# Nanobody mutations against an ANR family transcriptional regulator

The target is an ANR family transcriptional regulator from Alphabaculovirus.

Target sequence: MENFREAVRLARTFERIGWYGKSLDSWLLAVHFLQQTNDGDASSIIAVCERNAARMRAELTRRDRLHKVVLIK

Starting nanobody, numbered sequentially: EVQLVESGGGVVQPGGSLRLSCVASRIDYILLLVAWYRQTPGNQRDWLATIEEDGSTKYADSVKGRFTVSRDNAKNTVYLQMNSLRPEDTALYYCRDKLEGYWGQGTLVTVSS

Folding the sequences together gives this model.
Amino acid sequence: MENFREAVRLARTFERIGWYGKSLDSWLLAVHFLQQTNDGDASSIIAVCERNAARMRAELTRRDRLHKVVLIK
Amino acid sequence: EVQLVESGGGVVQPGGSLRLSCVASRIDYILLLVAWYRQTPGNQRDWLATIEEDGSTKYADSVKGRFTVSRDNAKNTVYLQMNSLRPEDTALYYCRDKLEGYWGQGTLVTVSS
Repeated sequence: MENFREAVRLARTFERIGWYGKSLDSWLLAVHFLQQTNDGDASSIIAVCERNAARMRAELTRRDRLHKVVLIK
Repeated sequence: EVQLVESGGGVVQPGGSLRLSCVASRIDYILLLVAWYRQTPGNQRDWLATIEEDGSTKYADSVKGRFTVSRDNAKNTVYLQMNSLRPEDTALYYCRDKLEGYWGQGTLVTVSS
């Protein structure tokens, strides 16, 4: 659980500073640590982590789209 | 360090209602996964309800239909609405951040005739 919580804390910190790739990686690491436990709440916690990972993927996609718009101009 | 802070506890007659609130001690700490627990003396904390950032909820059978967990994302606040209160609902009530593991200090609910 401590490794899981540290991964979550890193994911949220990386998001605050705009490092969405590292944030994504940290959310996925959190899921990895949680899958190694037999906590009865694991499925709900995994779902939250995966939604936040998906949100970081969306931020990366938006950044790539904005990058392409700048290059066209 | 983050702590959760419960409020809204008090004394109420059987059949009455109370609404508890849960906030984080840092205003910039977004509550993503919060669960409510209660504890009576000499016993472990019992899970009651969980709410996710998307509004999804789960309830223990003992409180289904009487308790409702909700959230106001604009205020970053989680609520527990307790209706049809019974003397056996008398306990110390805690909220917990299930992602980073933070607890509140608890708010006391007393249901007595």

All structures and outcomes here are computed, so experiments might show something different.

## Lys98→Arg and Gly101→Arg

How do two new CDR3 arginines affect the starting nanobody?

Result: Predicted affinity falls sharply. Binder Lys98 originally forms a salt bridge with target Asp41, while Gly101 grazes target Arg5. The variant has no reliable pose, but arginine at 101 may repel Arg5. The start remains the template, the best design so far.

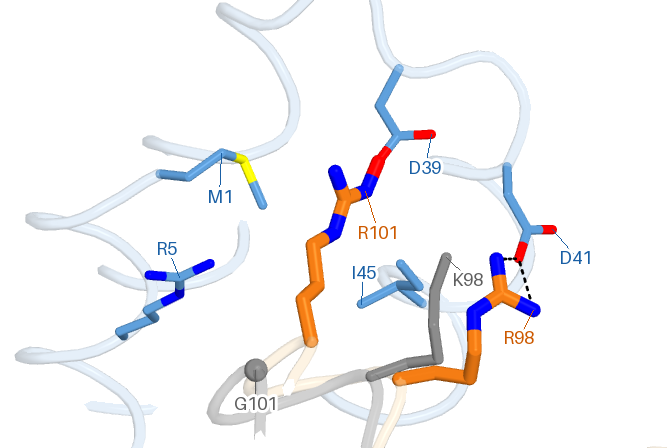
Lys98→Arg and Gly101→Arg near target Arg5 and Asp41, with old side chains gray, new ones orange and target residues blue. Only one of the repeated predictions is pictured each time, with dashes for its possible hydrogen bonds; the text follows the consensus of the predictions, so the two can differ.

## Leu32→Lys and Leu33→Asp

What happens when two CDR1 leucines become charged?

Result: The variant ranks far worse and cannot be placed confidently. Template Leu32 rests against target Arg12, and Leu33 against target Ile45 and Val48. Burying charge on that nonpolar pair is probably costly.

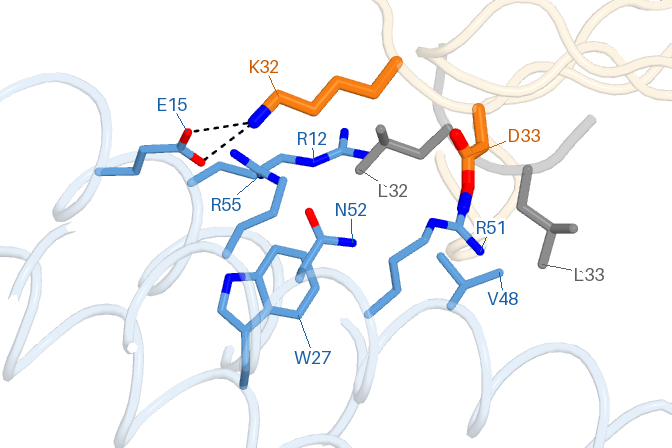
Leu32→Lys and Leu33→Asp near target Arg12, Trp27 and Val48.

## Tyr29→Trp and Glu100→Met

What do tryptophan in CDR1 and methionine in CDR3 change?

Result: Predicted affinity holds about level, and the template stays. Binder Trp29 keeps tyrosine's packing against target Arg12 but loses its hydrogen bond. Met100 gives up salt bridges to target Arg9 and Arg12, perhaps compensating through packing and a backbone hydrogen bond with Arg5.

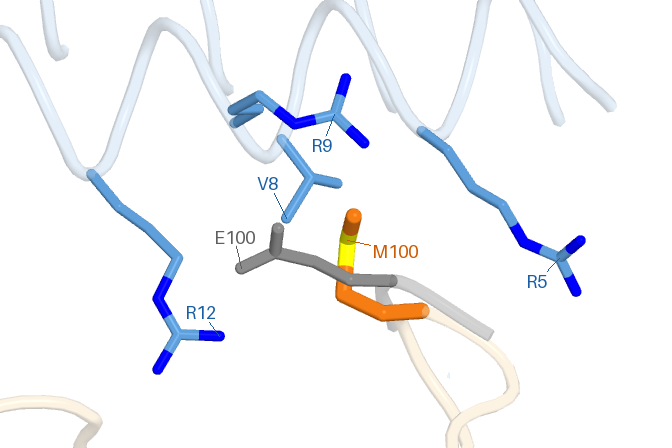
Glu100→Met near target Arg5, Val8, Arg9 and Arg12.

## Tyr29→Arg and Leu33→Ile

How does CDR1 respond to a positive charge and a differently branched side chain?

Result: Predicted affinity is lower, and the pose is uncertain. Template Tyr29 hydrogen-bonds to target Arg12, which an arginine could repel. Isoleucine may also fit target Ile45 and Val48 less well than leucine.

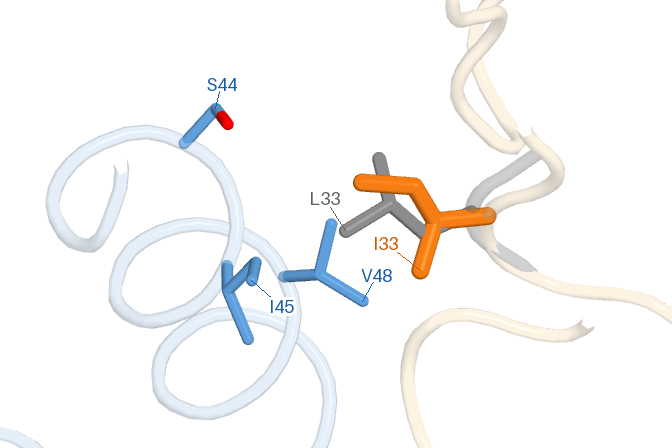
Leu33→Ile near target Ser44, Ile45 and Val48.

## Leu99→Ile and Glu100→Thr

What follows from two beta-branched residues in CDR3?

Result: This pair ranks far worse, with no dependable pose. Template Leu99 touches target Val48, while Glu100 pairs with target Arg9 and Arg12. Short, neutral threonine cannot form those salt bridges, a plausible cause.

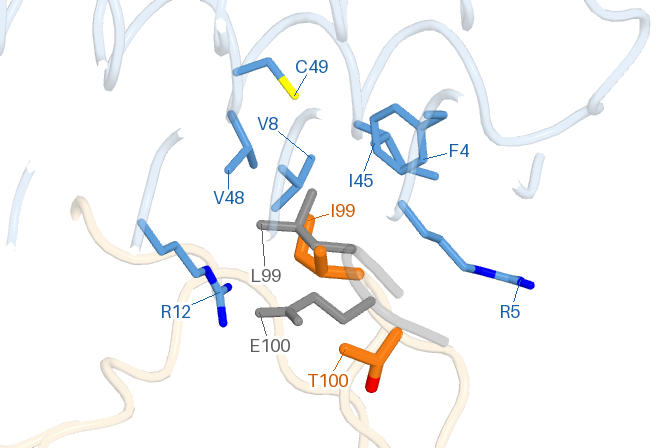
Leu99→Ile and Glu100→Thr near target Val8, Arg12 and Val48.

## Glu53→Asp and Leu99→Ile

What if the same isoleucine accompanies a shorter CDR2 acid?

Result: Predicted affinity rises, and both mutations enter the template. Binder Ile99 reaches target Phe4 and Val8 as well as Val48, extending the hydrophobic contact. Asp53 keeps the salt bridge to target Arg51 and trades a hydrogen bond to Asn52 for packing against Val48. Either mutation could be responsible.

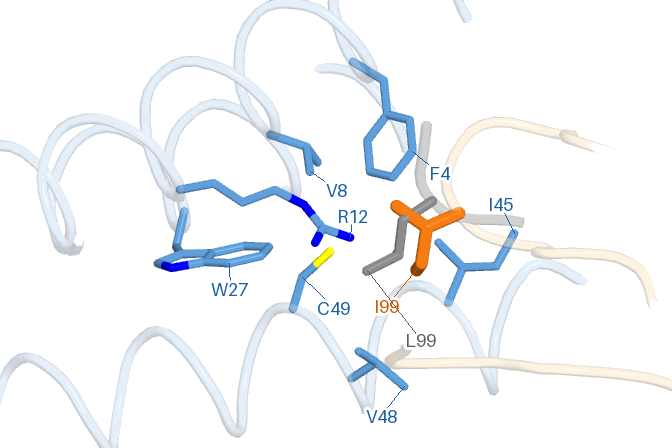
Leu99→Ile near target Phe4, Val8 and Val48.

## Asp53→Pro and Ile99→Leu

How does a CDR2 proline fare with leucine restored in CDR3?

Result: It ranks far worse. Binder Pro53 loses the salt bridge to target Arg51, and Leu99 contacts target Trp27 instead of Phe4. Binder Ile30 also loses its backbone hydrogen bond to target Arg12, and new salt bridges to that arginine apparently cannot compensate.

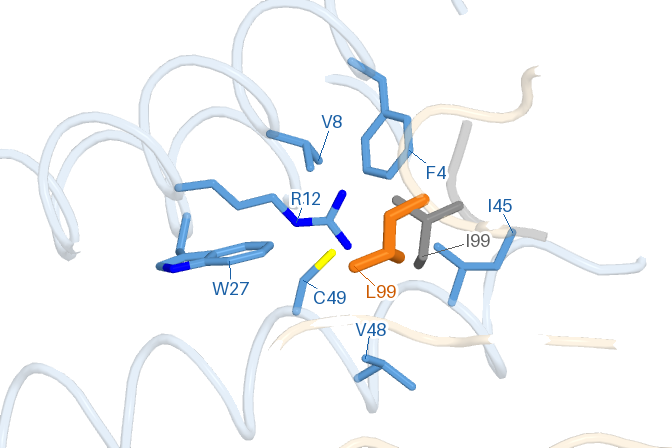
Ile99→Leu near target Phe4, Val8, Trp27 and Val48.

## Leu33→Met and Glu52→Asp

What comes of a flexible CDR1 side chain and another shortened CDR2 acid?

Result: The variant ranks better and becomes the template. Binder Met33 still covers target Ile45 and Val48, and Asp52 still pairs with target Arg51, though both positions lose contact with target Ser44. Binder Glu100 gains a salt bridge to target Arg12 and shifts its packing from Arg9 to Val8, so the benefit may be indirect.

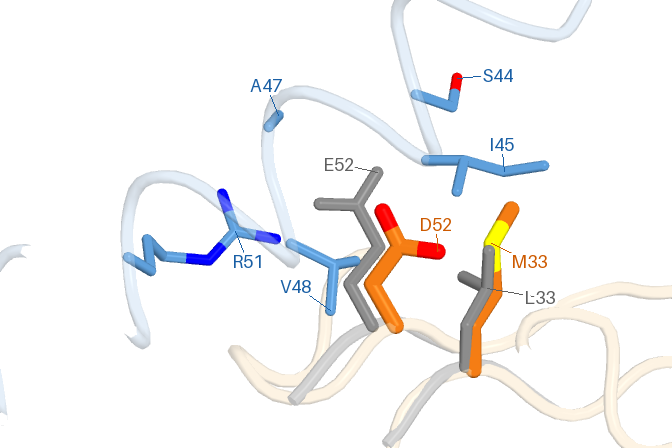
Leu33→Met and Glu52→Asp near target Ile45, Val48 and Arg51.

## Asp28→Gly and Ile99→Arg

What if CDR1 loses an acid while CDR3 gains a base?

Result: Predicted affinity falls steeply, and no clear pose emerges. Glycine cannot replace binder Asp28's salt bridge to target Arg16. Arginine would bring charge to where Ile99 meets target Phe4, Val8 and Val48, probably a poor match.

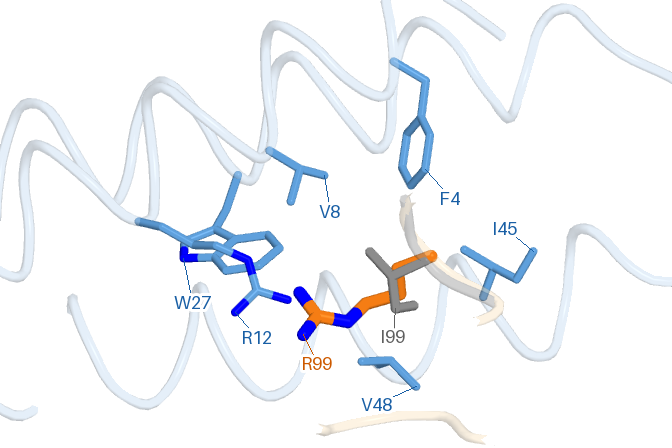
Ile99→Arg laid onto the template's pose, near target Phe4, Val8 and Val48.

## Met33→His and Asp53→Phe

How do aromatic rings in CDR1 and CDR2 fare?

Result: They rank far worse, leaving the pose unresolved. Polar histidine may suit target Ile45 and Val48 less well than methionine, and phenylalanine removes a charge partner for target Arg51.

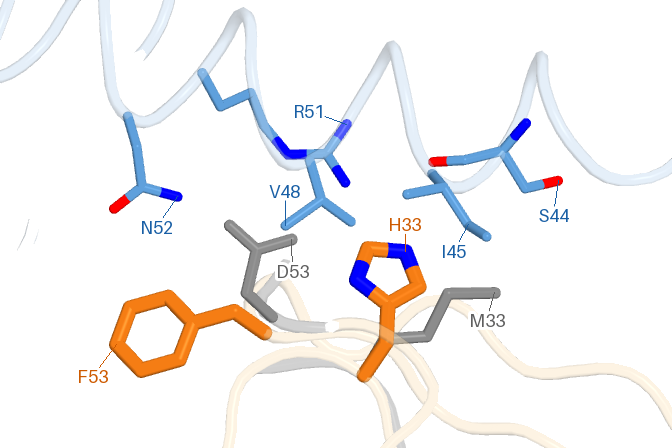
Met33→His and Asp53→Phe laid onto the template's pose, near target Ile45, Val48 and Arg51.

## Asp28→Asn and Asp53→Ser

What happens when acids in CDR1 and CDR2 become neutral but stay polar?

Result: Predicted affinity is much lower, with no trustworthy pose. The template's aspartates form salt bridges with target Arg16 and Arg51, which suggests that charge matters at one or both sites.

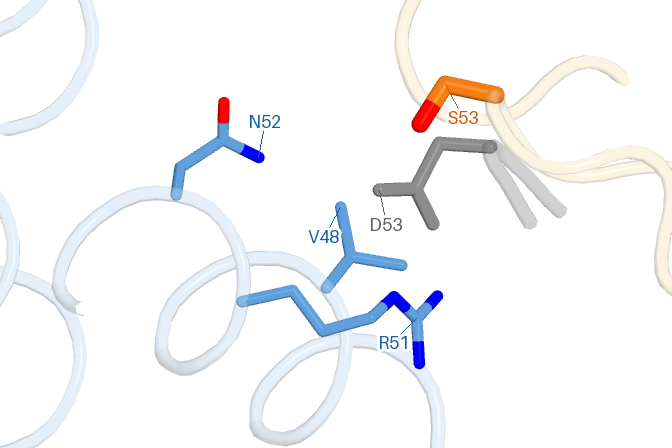
Asp53→Ser near target Val48, Arg51 and Asn52.

## Glu100→Met and Gly101→Trp

What does hydrophobic bulk do in CDR3?

Result: The variant ranks far worse. Binder Met100 loses the salt bridges to target Arg9 and Arg12, while Trp101 lies against target Met1 and Arg5, where glycine made little contact. Met100 is tolerated alongside Trp29 on an earlier template, so Trp101 or the combination may be responsible.

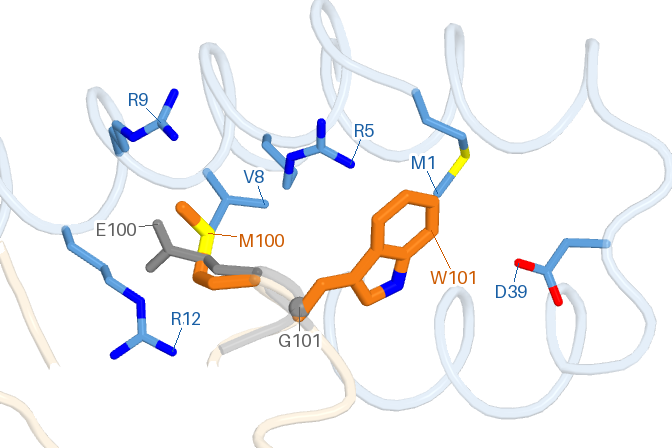
Glu100→Met and Gly101→Trp near target Met1, Arg5, Arg9 and Arg12.

## Asp54→Ala and Ile99→Leu

How does a CDR2 alanine combine with a CDR3 leucine?

Result: The ranking is about the same, so the template stays. Binder Ala54 touches target Arg51 without the former salt bridge, and Leu99 keeps target Val8 but loses Phe4 and Val48. The contacts do not explain why these losses are tolerated.

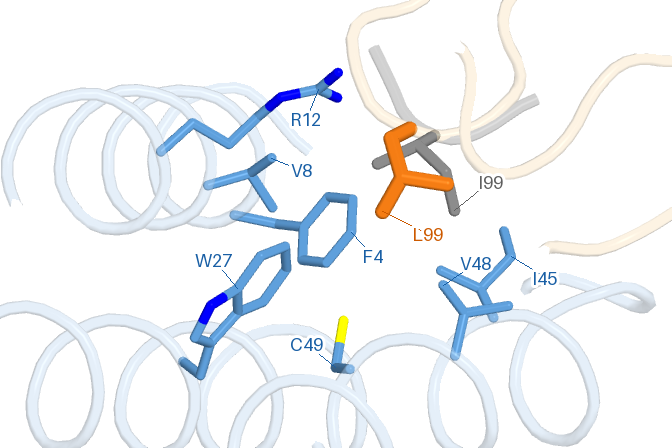
Ile99→Leu near target Phe4, Val8 and Val48.

## Asp54→Asn and Ile99→Leu

What if asparagine accompanies that leucine instead?

Result: Predicted affinity is again essentially unchanged, and neither mutation is kept. Binder Leu99 loses target Phe4 but adds Trp27 and Ile45. Asn54 retains only packing against target Arg51, further suggesting that this position's charge is dispensable.

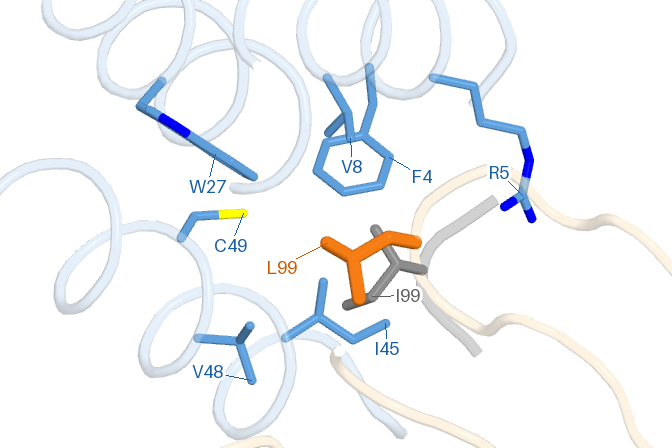
Ile99→Leu near target Val8, Trp27, Ile45 and Val48.

## Asp28→Ser and Asp54→Glu

What follows from removing a CDR1 acid and lengthening one in CDR2?

Result: Predicted affinity falls a long way. Binder Glu54 preserves the contacts with target Arg51, but Ser28 loses the salt bridge to target Arg16, and binder Ile30 loses its backbone hydrogen bond to target Arg12. The CDR1 change seems the likelier cause.

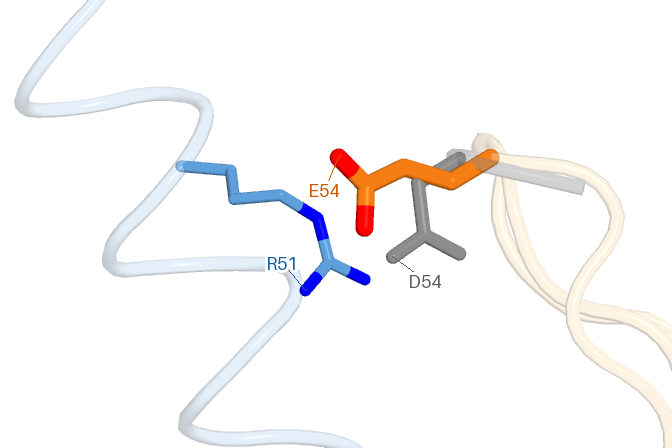
Asp54→Glu beside target Arg51.

## Asp52→Pro and Glu100→Gln

How do a CDR2 proline and a CDR3 amide compare with the acids they replace?

Result: They rank worse. Binder Pro52 only brushes target Arg51, losing the salt bridge. Gln100 hydrogen-bonds to target Arg5 and Arg9, which may not repay the lost salt bridges to Arg9 and Arg12.

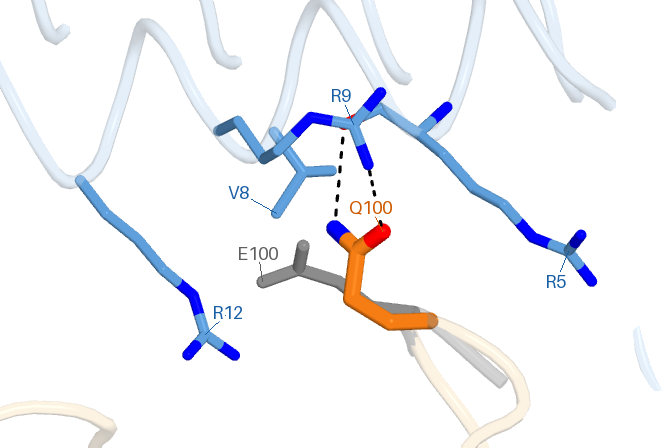
Glu100→Gln near target Arg5, Arg9 and Arg12.

## Asp54→Ser and Arg96→His

What happens when CDR2 gives up an acid and CDR3 an arginine?

Result: Predicted affinity is higher, and both mutations join the template. Binder Arg96 sits near target Arg5, whereas His96 makes no steady target contact, probably relieving repulsion. Ser54 rests against target Arg51 without a salt bridge. Neither mutation is tested alone.

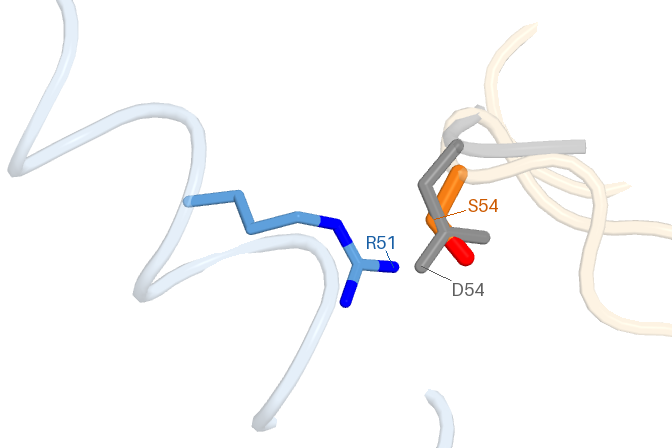
Asp54→Ser beside target Arg51.

## Ser54→Gln and Ile99→Phe

What do larger side chains in CDR2 and CDR3 bring?

Result: The variant ranks worse. Binder Gln54 touches target Arg51 as serine does. Phe99 adds target Trp27, Ile45 and Cys49 to isoleucine's contacts, but binder Met33 loses target Val48 and binder Glu100 loses target Val8. The ring may displace its neighbors.

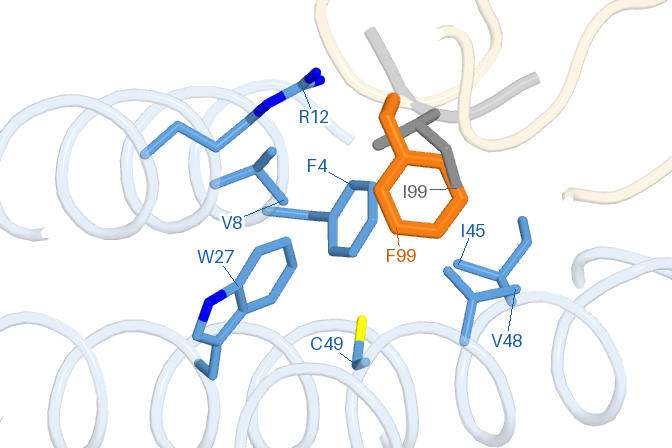
Ile99→Phe near target Phe4, Trp27, Ile45 and Cys49.

## The final design

The best design carries Leu33→Met, Glu52→Asp, Glu53→Asp, Asp54→Ser, Arg96→His and Leu99→Ile. It ranks far better than the start, and its interface is predicted with moderate confidence.

Final sequence: EVQLVESGGGVVQPGGSLRLSCVASRIDYILLMVAWYRQTPGNQRDWLATIDDSGSTKYADSVKGRFTVSRDNAKNTVYLQMNSLRPEDTALYYCHDKIEGYWGQGTLVTVSS

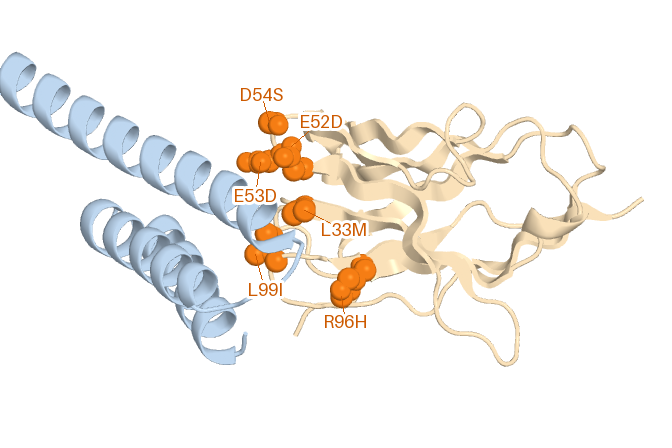
The final complex, with the target pale blue, the binder pale orange and side chains that differ from the start as orange spheres.

## What this target wants from a binder

The predictions favor medium-sized hydrophobic side chains on the target's helices: binder Met33 against target Ile45 and Val48, and binder Ile99 against target Phe4, Val8 and Val48.

Around these, they favor complementary charges. Binder Asp52 and Asp53 pair with target Arg51, Glu100 with target Arg9 and Arg12, and Lys98 with target Asp41. Binder Tyr29, Leu32 and the Ile30 backbone also hold target Arg12. Binder Asp28 looks worth keeping, since every variant replacing it ranks far worse, although its salt bridge is absent from the final model. Position 54 accepts a small neutral residue.

Because the mutations come in pairs, single-position lessons are inferences. The predictions discourage charge on the hydrophobic patch, positive residues beside target arginines, proline at binder positions 52 and 53, and bulky rings at 99 and 101.